# Reading a minibinder interface on an Nlp/P60 hydrolase

A loop tryptophan is the most distinctive residue at this site on the target, an Nlp/P60 hydrolase from Alicyclobacillaceae. Its indole ring offers both a broad packing surface and a hydrogen bond donor.

Target sequence: MSEGTSATTTSGQVSTSTAGSATTSSQLPPGVRYDSSVHPLAPLNASYQAKVDAVLQVAKGKLGTPYIWGHNEDRGQYGFDCSNYTAYVYHHALGYKMSGASQVQYHSVGTPVPIKNMRPGDLVIMDKGGHVGIYVGNGQMIQEGGGLKKVGYLPLHPGSYWYKHITVVKRMF

Starting binder: SREEAERRIREGLEYMRDQIRETLEVILKDNGGTLPEEQFKDFIKFVKDMRKKFREFVERLEEEDRQ

Backbone model:
């Protein structure tokens, strides 16, 4: 599997040749730009677990926030729809600026991985981009809407309604 | 308020436009600048769903304004 041959181009690439095979540009998934202005909870070079912890912290901080179509708190609006919520979470947790459009998240954001390899922090696309959420482990996702009309947890274990509706799982880090 | 509702309607229109445009751009890019029949059907379904959600959103704002 070719891995991001074009994703290694950063401004510091020439001057930092002593770094290992991984560079800062390889730490961004497709469809994401880095935005430090929101003071992300985890830095770009944080460990996997630190990034998971940051994502969970931001995601949980919005539990109970009502579903409002087209809203995103990044725009000073109260509430979220499903894909604005996921965009908001990765933005404030990791500095990952990405589209709030569920179809763009489906087609262009993150790297597809097999559903059986889903892990905490993965972006989950359901119903060909009709719904999205974030897998948090233990057979659960956190998401906005999805029948709850608010940010909350829903089952995402084999046999659950939304698991059967997964179109693709996207690795974000 | 009515002024607040007007602002939210404008923001919703812009949101719908941006989502539709970004989605079409991604599909076209993935297909060499073309819109094959299956992707066209999926895209039209998506546009119809967006219009339905926008209409429902506006209806709720109008109900709130009458209160």
């Amino acid at each position: 599997m070719s891995e991001g041959t074009s994703a290694t181009t950063t401004s510091g690439q020439v001057s930092t040749s002593t770094a290992g095979s991984a560079t800062t540009s390889s730490q961004l998934p497709p469809g994401v730009r880095y935005d430090s202005s929101v003071h992300p909870l985890a830095p770009l070079n944080a460990s996997y677990q630190a990034k998971v912890d940051a994502v969970l912290q931001v995601a949980k901080g919005k539990l109970g926030t009502p579903y409002i179509w087209g809203h995103n708190e990044d725009r000073g609006q109260y509430g979220f729809d499903c894909s604005n919520y996921t965009a908001y979470v990765y933005h404030h947790a990791l500095g990952y600026k990405m589209s709030g459009a569920s179809q763009v998240q489906y087609h262009s954001v993150g790297t597809p991985v097999p559903i059986k390899n889903m892990r905490p922090g993965d972006l989950v696309i359901m119903d060909k981009g009709g719904h999205v959420g974030i897998y948090v482990g233990n057979g659960q996702m956190i998401q906005e809407g999805g029948g709850l009309k608010k940010v909350g947890y829903l089952p995402l274990h084999p046999g659950s309604y939304w698991y059967k509706h997964i179109t693709v799982v996207k690795r974000m880090f | 308020s009515r002024e607040e509702a007007e602002r939210r309607i404008r923001e919703g229109l812009e949101y719908m436009r941006d989502q539709i445009r970004e989605t079409l751009e991604v599909i076209l890019k993935d297909n060499g600048g073309t819109l094959p029949e299956e992707q066209f059907k999926d895209f039209i379904k998506f546009v119809k769903d967006m219009r339905k959600k926008f209409r429902e959103f506006v209806e709720r704002l109008e109900e709130e304004d009458r209160q």

All structures and outcomes here were computed, and none was measured at the bench. Mutations always refer to the 67-residue binder, and every residue numbered 68 or higher belongs to the target.

Initially, binder Tyr15 on helix 1 and Met50, Lys53, Phe54 and Phe57 on helix 2 gathered around that tryptophan, Trp69. Helix 1 continued past Ser99 and Ala101 to the target helix bearing Gln103, Val104, His107 and Ser108.

## Trial 1: p.Phe46Leu, p.Phe57Trp

Both mutations replaced helix 2 rings: Phe46 rested on Gln103 and Phe57 on Trp69. The variant was a far poorer predicted binder than the start and could not be placed reliably. Leucine may have filled too little space, or tryptophan too much.

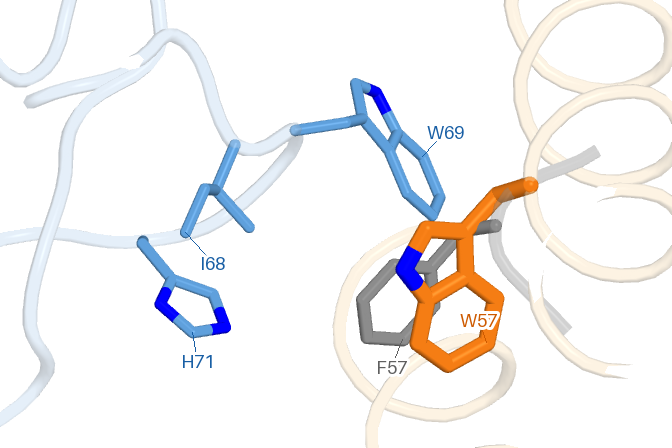
The p.Phe57Trp site, with the old side chain gray, the new one orange, and target Ile68, Trp69 and His71 blue. Here and below, any dashes link polar atoms that lie close in one sampled model; a bond that most other predictions lack is treated as absent in the text.

## Trial 2: p.Val26Tyr, p.Lys45Gln, p.Glu59Lys

Val26 on helix 1 nestled against Val104, His107 and Ser108, while Lys45 and Glu59 on helix 2 had no lasting target contacts. The combination was predicted to weaken binding sharply. No dependable bound model emerged, and suspicion fell on the bulky tyrosine, the only interface change.

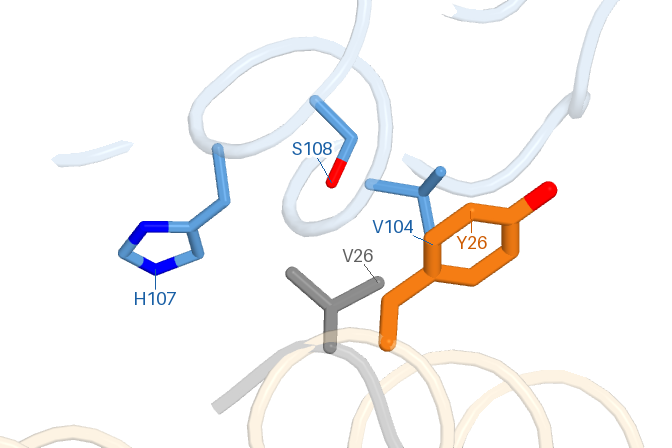
The p.Val26Tyr mutation beside target Val104, His107 and Ser108.

## Trial 3: p.Glu22Val, p.Lys53Phe

Glu22 on helix 1 hydrogen-bonded to Ser99, and Lys53 lay against Trp69. Making both hydrophobic was predicted to diminish binding greatly, and the binder's position became uncertain. Valine's side chain cannot hydrogen-bond, and a rigid ring may have fitted worse than flexible lysine.

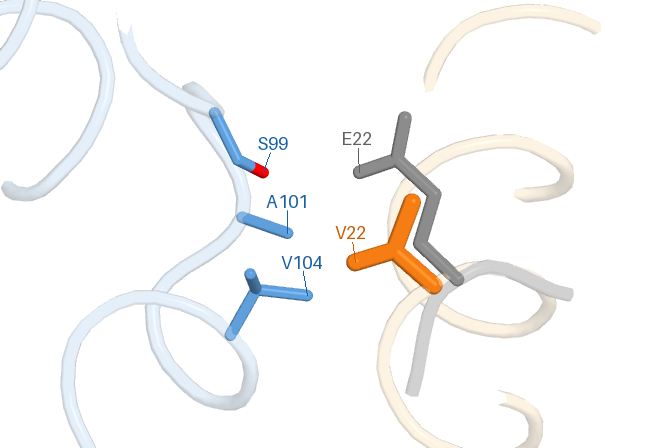
The p.Glu22Val mutation overlaid on the earlier pose, with target Ser99, Ala101 and Val104.

## Trial 4: p.Gln19Met

Gln19 on helix 1 sat against Ala101. This mutation alone gave a much poorer predicted binder, without a trustworthy pose. Methionine is similar in size, so the site probably favored glutamine's polar amide, although the packing contact did not reveal why.

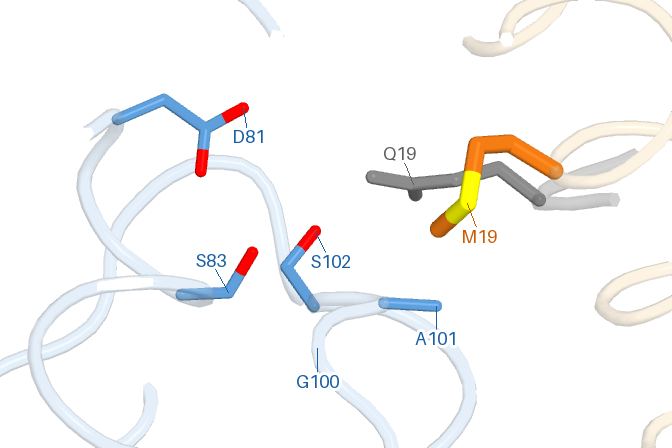
The p.Gln19Met mutation among target Asp81, Ser83, Gly100, Ala101 and Ser102.

## Trial 5: p.Met50Gln, p.Phe57Tyr

Met50 and Phe57 both leaned on Trp69. Their replacements were predicted to strengthen binding, and this variant succeeded the start as the running best.

Gln50 hydrogen-bonded to Trp69, while Tyr57 touched Ile68 and Trp69 and hydrogen-bonded to His71. Elsewhere, binder Met16 met Trp69, Asp30 hydrogen-bonded to His107, and Glu38 formed a salt bridge with Lys128. Adding polar groups at similar size seemed to suit this loop, though neither mutation was tested alone.

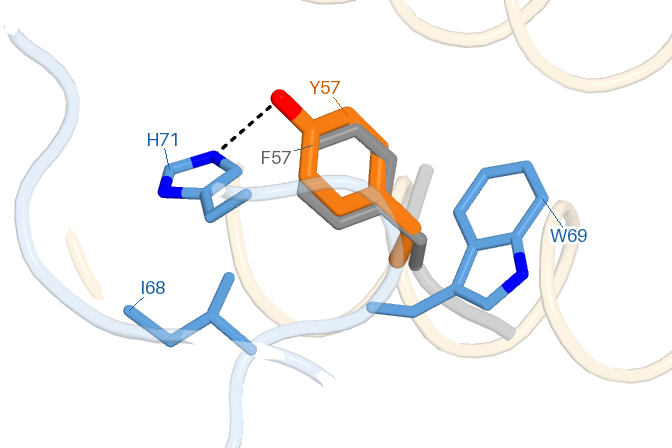
The p.Phe57Tyr mutation beside target Ile68, Trp69 and His71.

## Trial 6: p.Val26Tyr

In the new running best, Val26 contacted His107. Tyrosine was predicted to weaken binding severely, leaving no convincing bound arrangement. With this mutation isolated, the likeliest explanation was too little room for a large ring against the target helix.

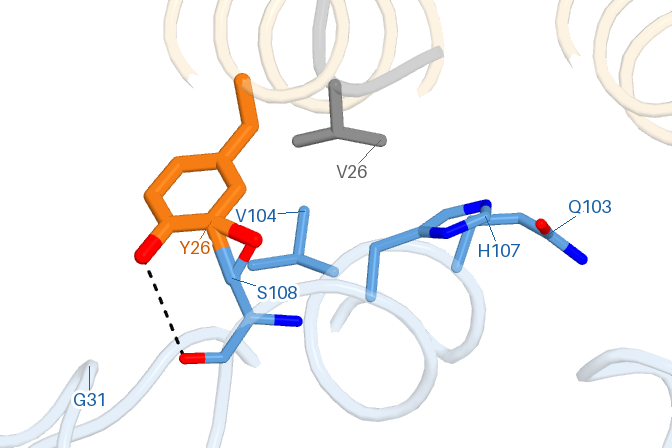
The p.Val26Tyr mutation near target Gln103, Val104, His107 and Ser108.

## Trial 7: p.Ile27Asn, p.Lys53Met

Ile27 on helix 1 only grazed His107, and Lys53 rested on Trp69. The result was a poorer predicted binder. Asn27 and Met53 kept those same contacts, which left the decline unexplained.

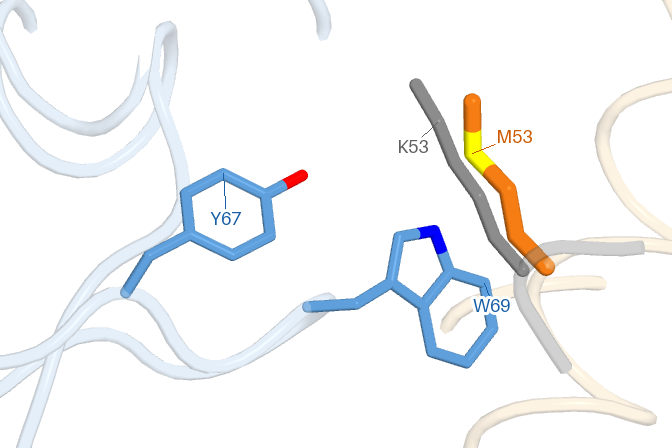
The p.Lys53Met mutation beside target Tyr67 and Trp69.

## Trial 8: p.Asp30Ile

Asp30, late in helix 1, hydrogen-bonded to His107. Isoleucine was predicted to boost binding and was carried forward. Ile30 packed against the same histidine, suggesting that nonpolar cover for the ring was worth more than a hydrogen bond for which water could compete.

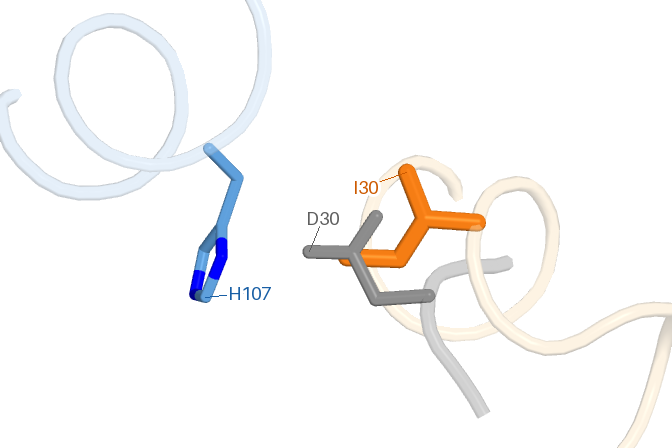
The p.Asp30Ile mutation next to target His107.

## Trial 9: p.Val26Tyr, p.Phe46Ser, p.Arg60Ile

Val26 touched Val104 and His107, Phe46 covered Gln103, and Arg60 on helix 2 had no stable target partner. This was a far poorer predicted binder, with no reliable placement. Tyr26 could have sufficed, as in trial 6, so the cost of removing the Phe46 ring remained unknown.

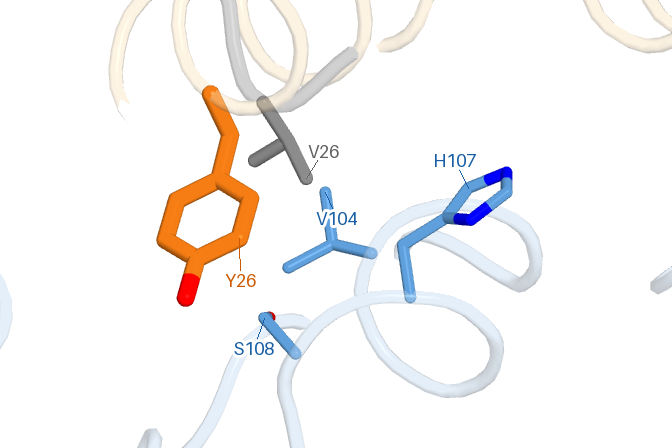
The p.Val26Tyr mutation with target Val104, His107 and Ser108.

## Trial 10: p.Ile27Leu, p.Phe40Tyr, p.Leu61Val

Ile27 now rested on His107, whereas Phe40 and Leu61 on helix 2 made no persistent target contact. Together the mutations were predicted to strengthen binding, and all three entered the running best.

Leu27 still met His107, and neither Tyr40 nor Val61 engaged the target steadily. The contacts did not explain the gain, though leucine's greater helix propensity may have contributed.

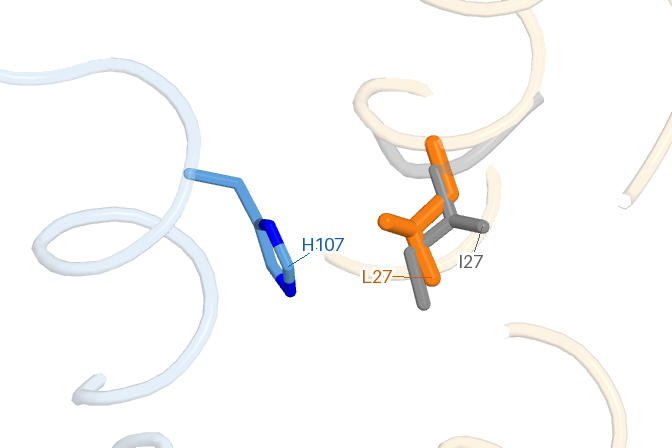
The p.Ile27Leu mutation next to target His107.

## Trial 11: p.Leu27His, p.Asp42Gln, p.Gln50Leu

Leu27 lay on His107, Asp42 on helix 2 formed a salt bridge with Lys128, and Gln50 hydrogen-bonded to Trp69. Replacing them was predicted to diminish binding greatly.

His27 kept its contact, but Gln42 merely brushed Lys128 and Leu50 offered Trp69 only packing. Binder Met16 lost Trp69, and hydrogen bonds from binder Glu11 to Gln77 and Tyr57 to His71 disappeared. Removing polar anchors may have loosened the wider interface.

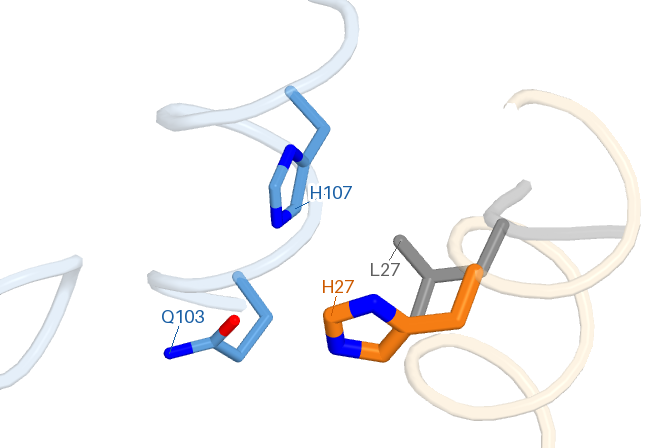
The p.Leu27His mutation beside target Gln103 and His107.

## Trial 12: p.Tyr57Leu

Tyr57 packed against Trp69 and His71 and hydrogen-bonded to the latter. Leucine left predicted binding about the same, and the running best kept tyrosine. Leu57 scarcely reached Trp69, so the tyrosine's contacts appeared dispensable here, hinting that Gln50 mattered more in trial 5.

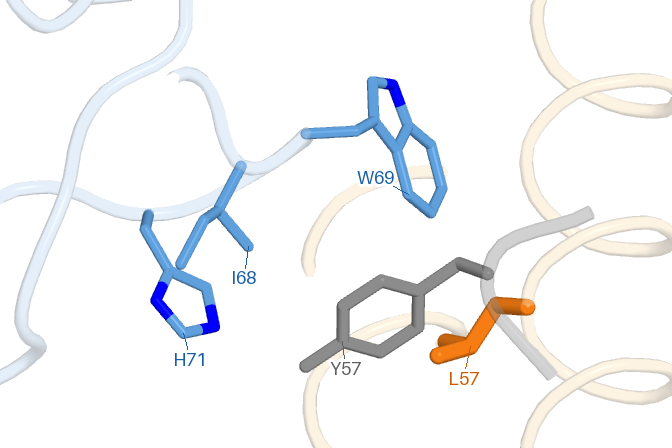
The p.Tyr57Leu mutation beside target Ile68, Trp69 and His71.

## Trial 13: p.Glu22Gln, p.Leu27Asn, p.Lys53Tyr

Glu22 hydrogen-bonded to Ser99 and touched Val104, Leu27 met His107, and Lys53 flanked Trp69. The variant was a much poorer predicted binder whose pose was unresolved. Lost charges, added ring bulk or asparagine's low helix propensity could each have been responsible.

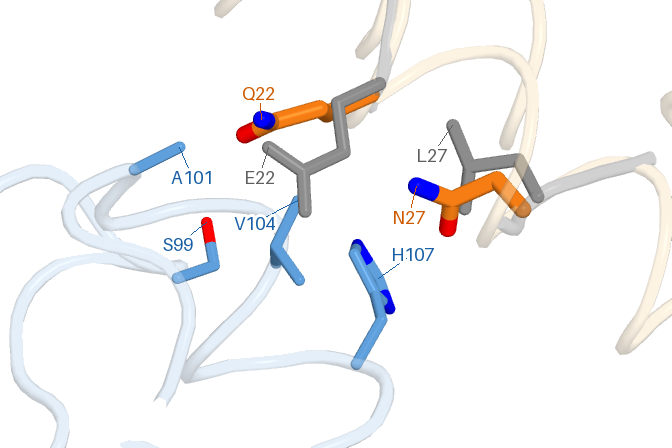
The p.Glu22Gln and p.Leu27Asn mutations overlaid on the earlier pose, with target Ser99, Ala101, Val104 and His107.

## Trial 14: p.Tyr15Thr, p.Glu22Leu, p.Thr23Tyr

On helix 1, Tyr15 covered Trp69 and Gly70 and hydrogen-bonded to Asp81, Glu22 engaged Ser99 and Val104, and Thr23 touched Gln103. These mutations were predicted to weaken binding sharply.

Thr15 retained its packing partners but lost Asp81, Leu22 only skimmed Ala101 and Val104, and Tyr57 stopped packing against His71. Tyr23 gained a hydrogen bond to Gln103 and contact with His107, apparently too little to offset the lost bonds.

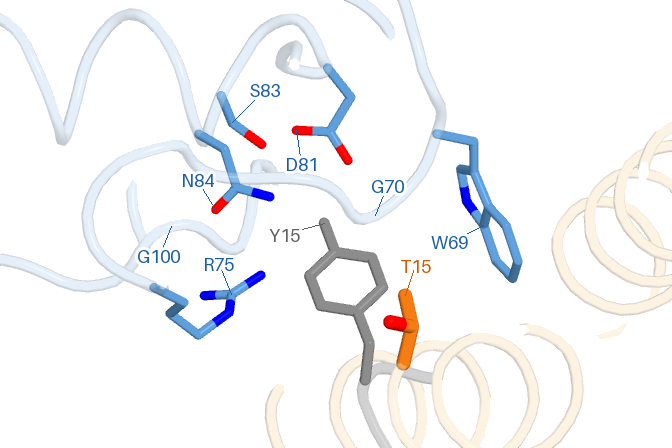
The p.Tyr15Thr mutation among target residues including Trp69, Gly70 and Asp81.

## Trial 15: p.Gly12Tyr, p.Gln19Ser, p.Gln50Tyr

Gly12 on helix 1 lay just within reach of Trp69, Gln19 met Ala101, and Gln50 hydrogen-bonded to Trp69. A far poorer predicted binder resulted, with no credible docking position. Two added rings may have crowded the tryptophan, and position 19 had already looked sensitive.

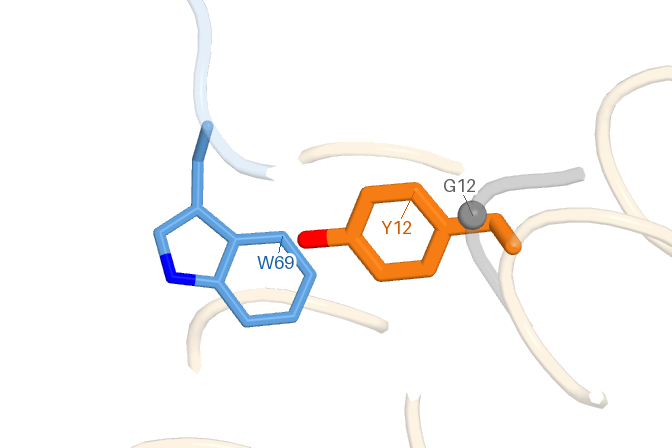
The p.Gly12Tyr mutation next to target Trp69.

## Trial 16: p.Val26Tyr, p.Asp65Glu

Val26 sat against Val104 and Ser108, while Asp65, late in helix 2, had no regular target contact. The pair was predicted to diminish binding greatly.

Tyr26 reached the same partners, but the Glu11–Gln77 and Tyr57–His71 hydrogen bonds and the Asp42–Lys128 salt bridge were lost. Accommodating the ring probably displaced the binder.

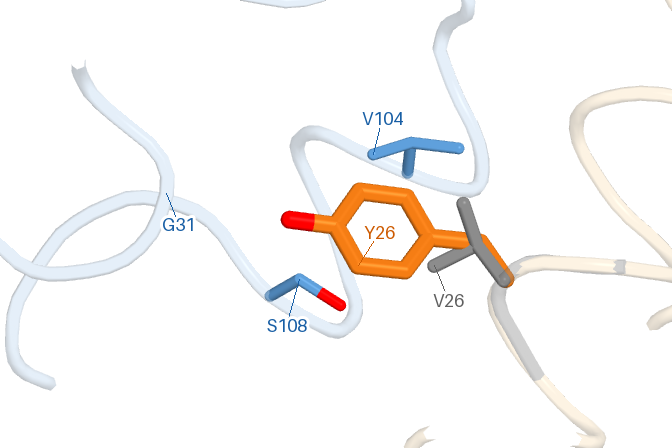
The p.Val26Tyr mutation near target Gly31, Val104 and Ser108, with the old binder overlaid on the new pose.

## Trial 17: p.Val26Gln, p.Glu38Ser, p.Lys53Trp

Val26 contacted Val104 and Ser108, Glu38 on helix 2 paired with Lys128, and Lys53 bordered Trp69. The variant was a much poorer predicted binder.

Gln26 kept only Val104, Ser38 lost the salt bridge, and Trp53 stayed on Trp69. The Glu11–Gln77 and Tyr15–Asp81 hydrogen bonds also vanished, perhaps because larger side chains shifted helix 1.

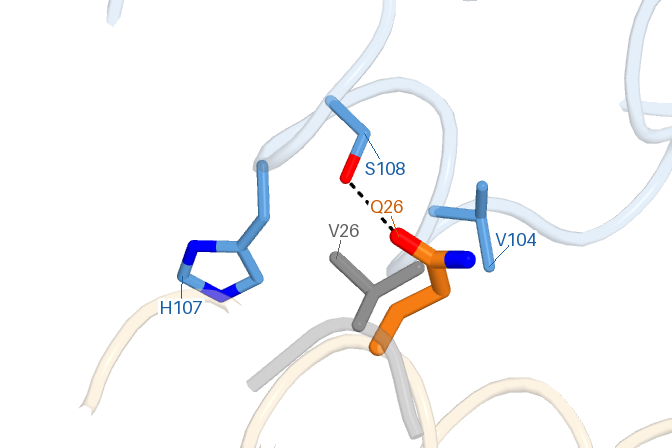
The p.Val26Gln mutation beside target Val104, His107 and Ser108.

## Trial 18: p.Met16Phe, p.Glu22Arg, p.Glu38Arg

Met16 on helix 1 touched Trp69, Glu22 engaged Ser99 and Val104, and Glu38 paired with Lys128. The set was predicted to weaken binding.

Phe16 remained on Trp69 and Arg22 still hydrogen-bonded to Ser99, but neither Arg22 nor Val26 packed against Val104. Arg38 lost the salt bridge, plausibly repelled by the lysine's positive charge.

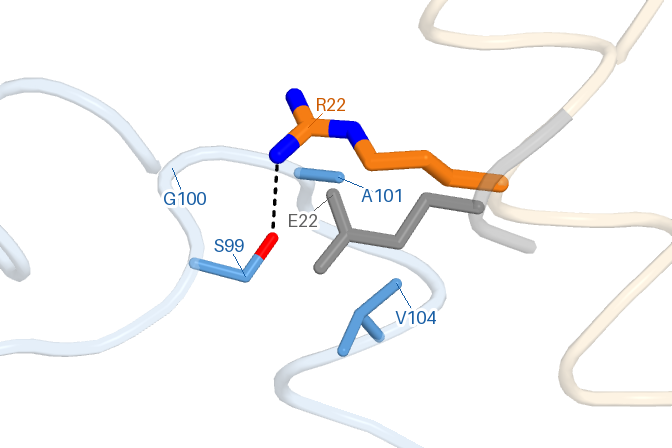
The p.Glu22Arg mutation near target Ser99, Gly100, Ala101 and Val104.

## What the predictions favored

The overall best was the trial 10 design, a far better predicted binder than the start. It carried p.Ile27Leu, p.Asp30Ile, p.Phe40Tyr, p.Met50Gln, p.Phe57Tyr and p.Leu61Val.

Final binder: SREEAERRIREGLEYMRDQIRETLEVLLKINGGTLPEEQYKDFIKFVKDQRKKFREYVERVEEEDRQ

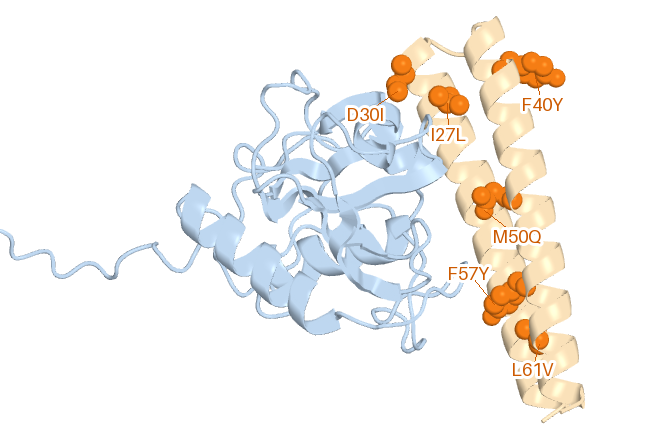
The final complex, with the target pale blue, the binder pale orange, and side chains differing from the start as orange spheres.

Around target Trp69, the predictions favored packing from binder Tyr15, Met16, Lys53 and Phe54, combined with a hydrogen-bonding Gln50. Position 57 accepted tyrosine or leucine. Along the target helix, they favored compact Val26 and aliphatic Leu27 and Ile30, the latter two against His107, with Thr23 and Phe46 on Gln103.

The preferred design also kept polar links from Glu11 to Gln77, Tyr15 to Asp81 and Glu22 to Ser99, plus acidic Glu38 and Asp42 facing Lys128.

The clearest things to avoid were tyrosine at 26 and methionine in place of Gln19, each tested alone. Every variant replacing Glu22, Phe46, Lys53 or an acid facing Lys128 was also a poorer predicted binder, but those mutations came in combinations, so the case for keeping each is less certain.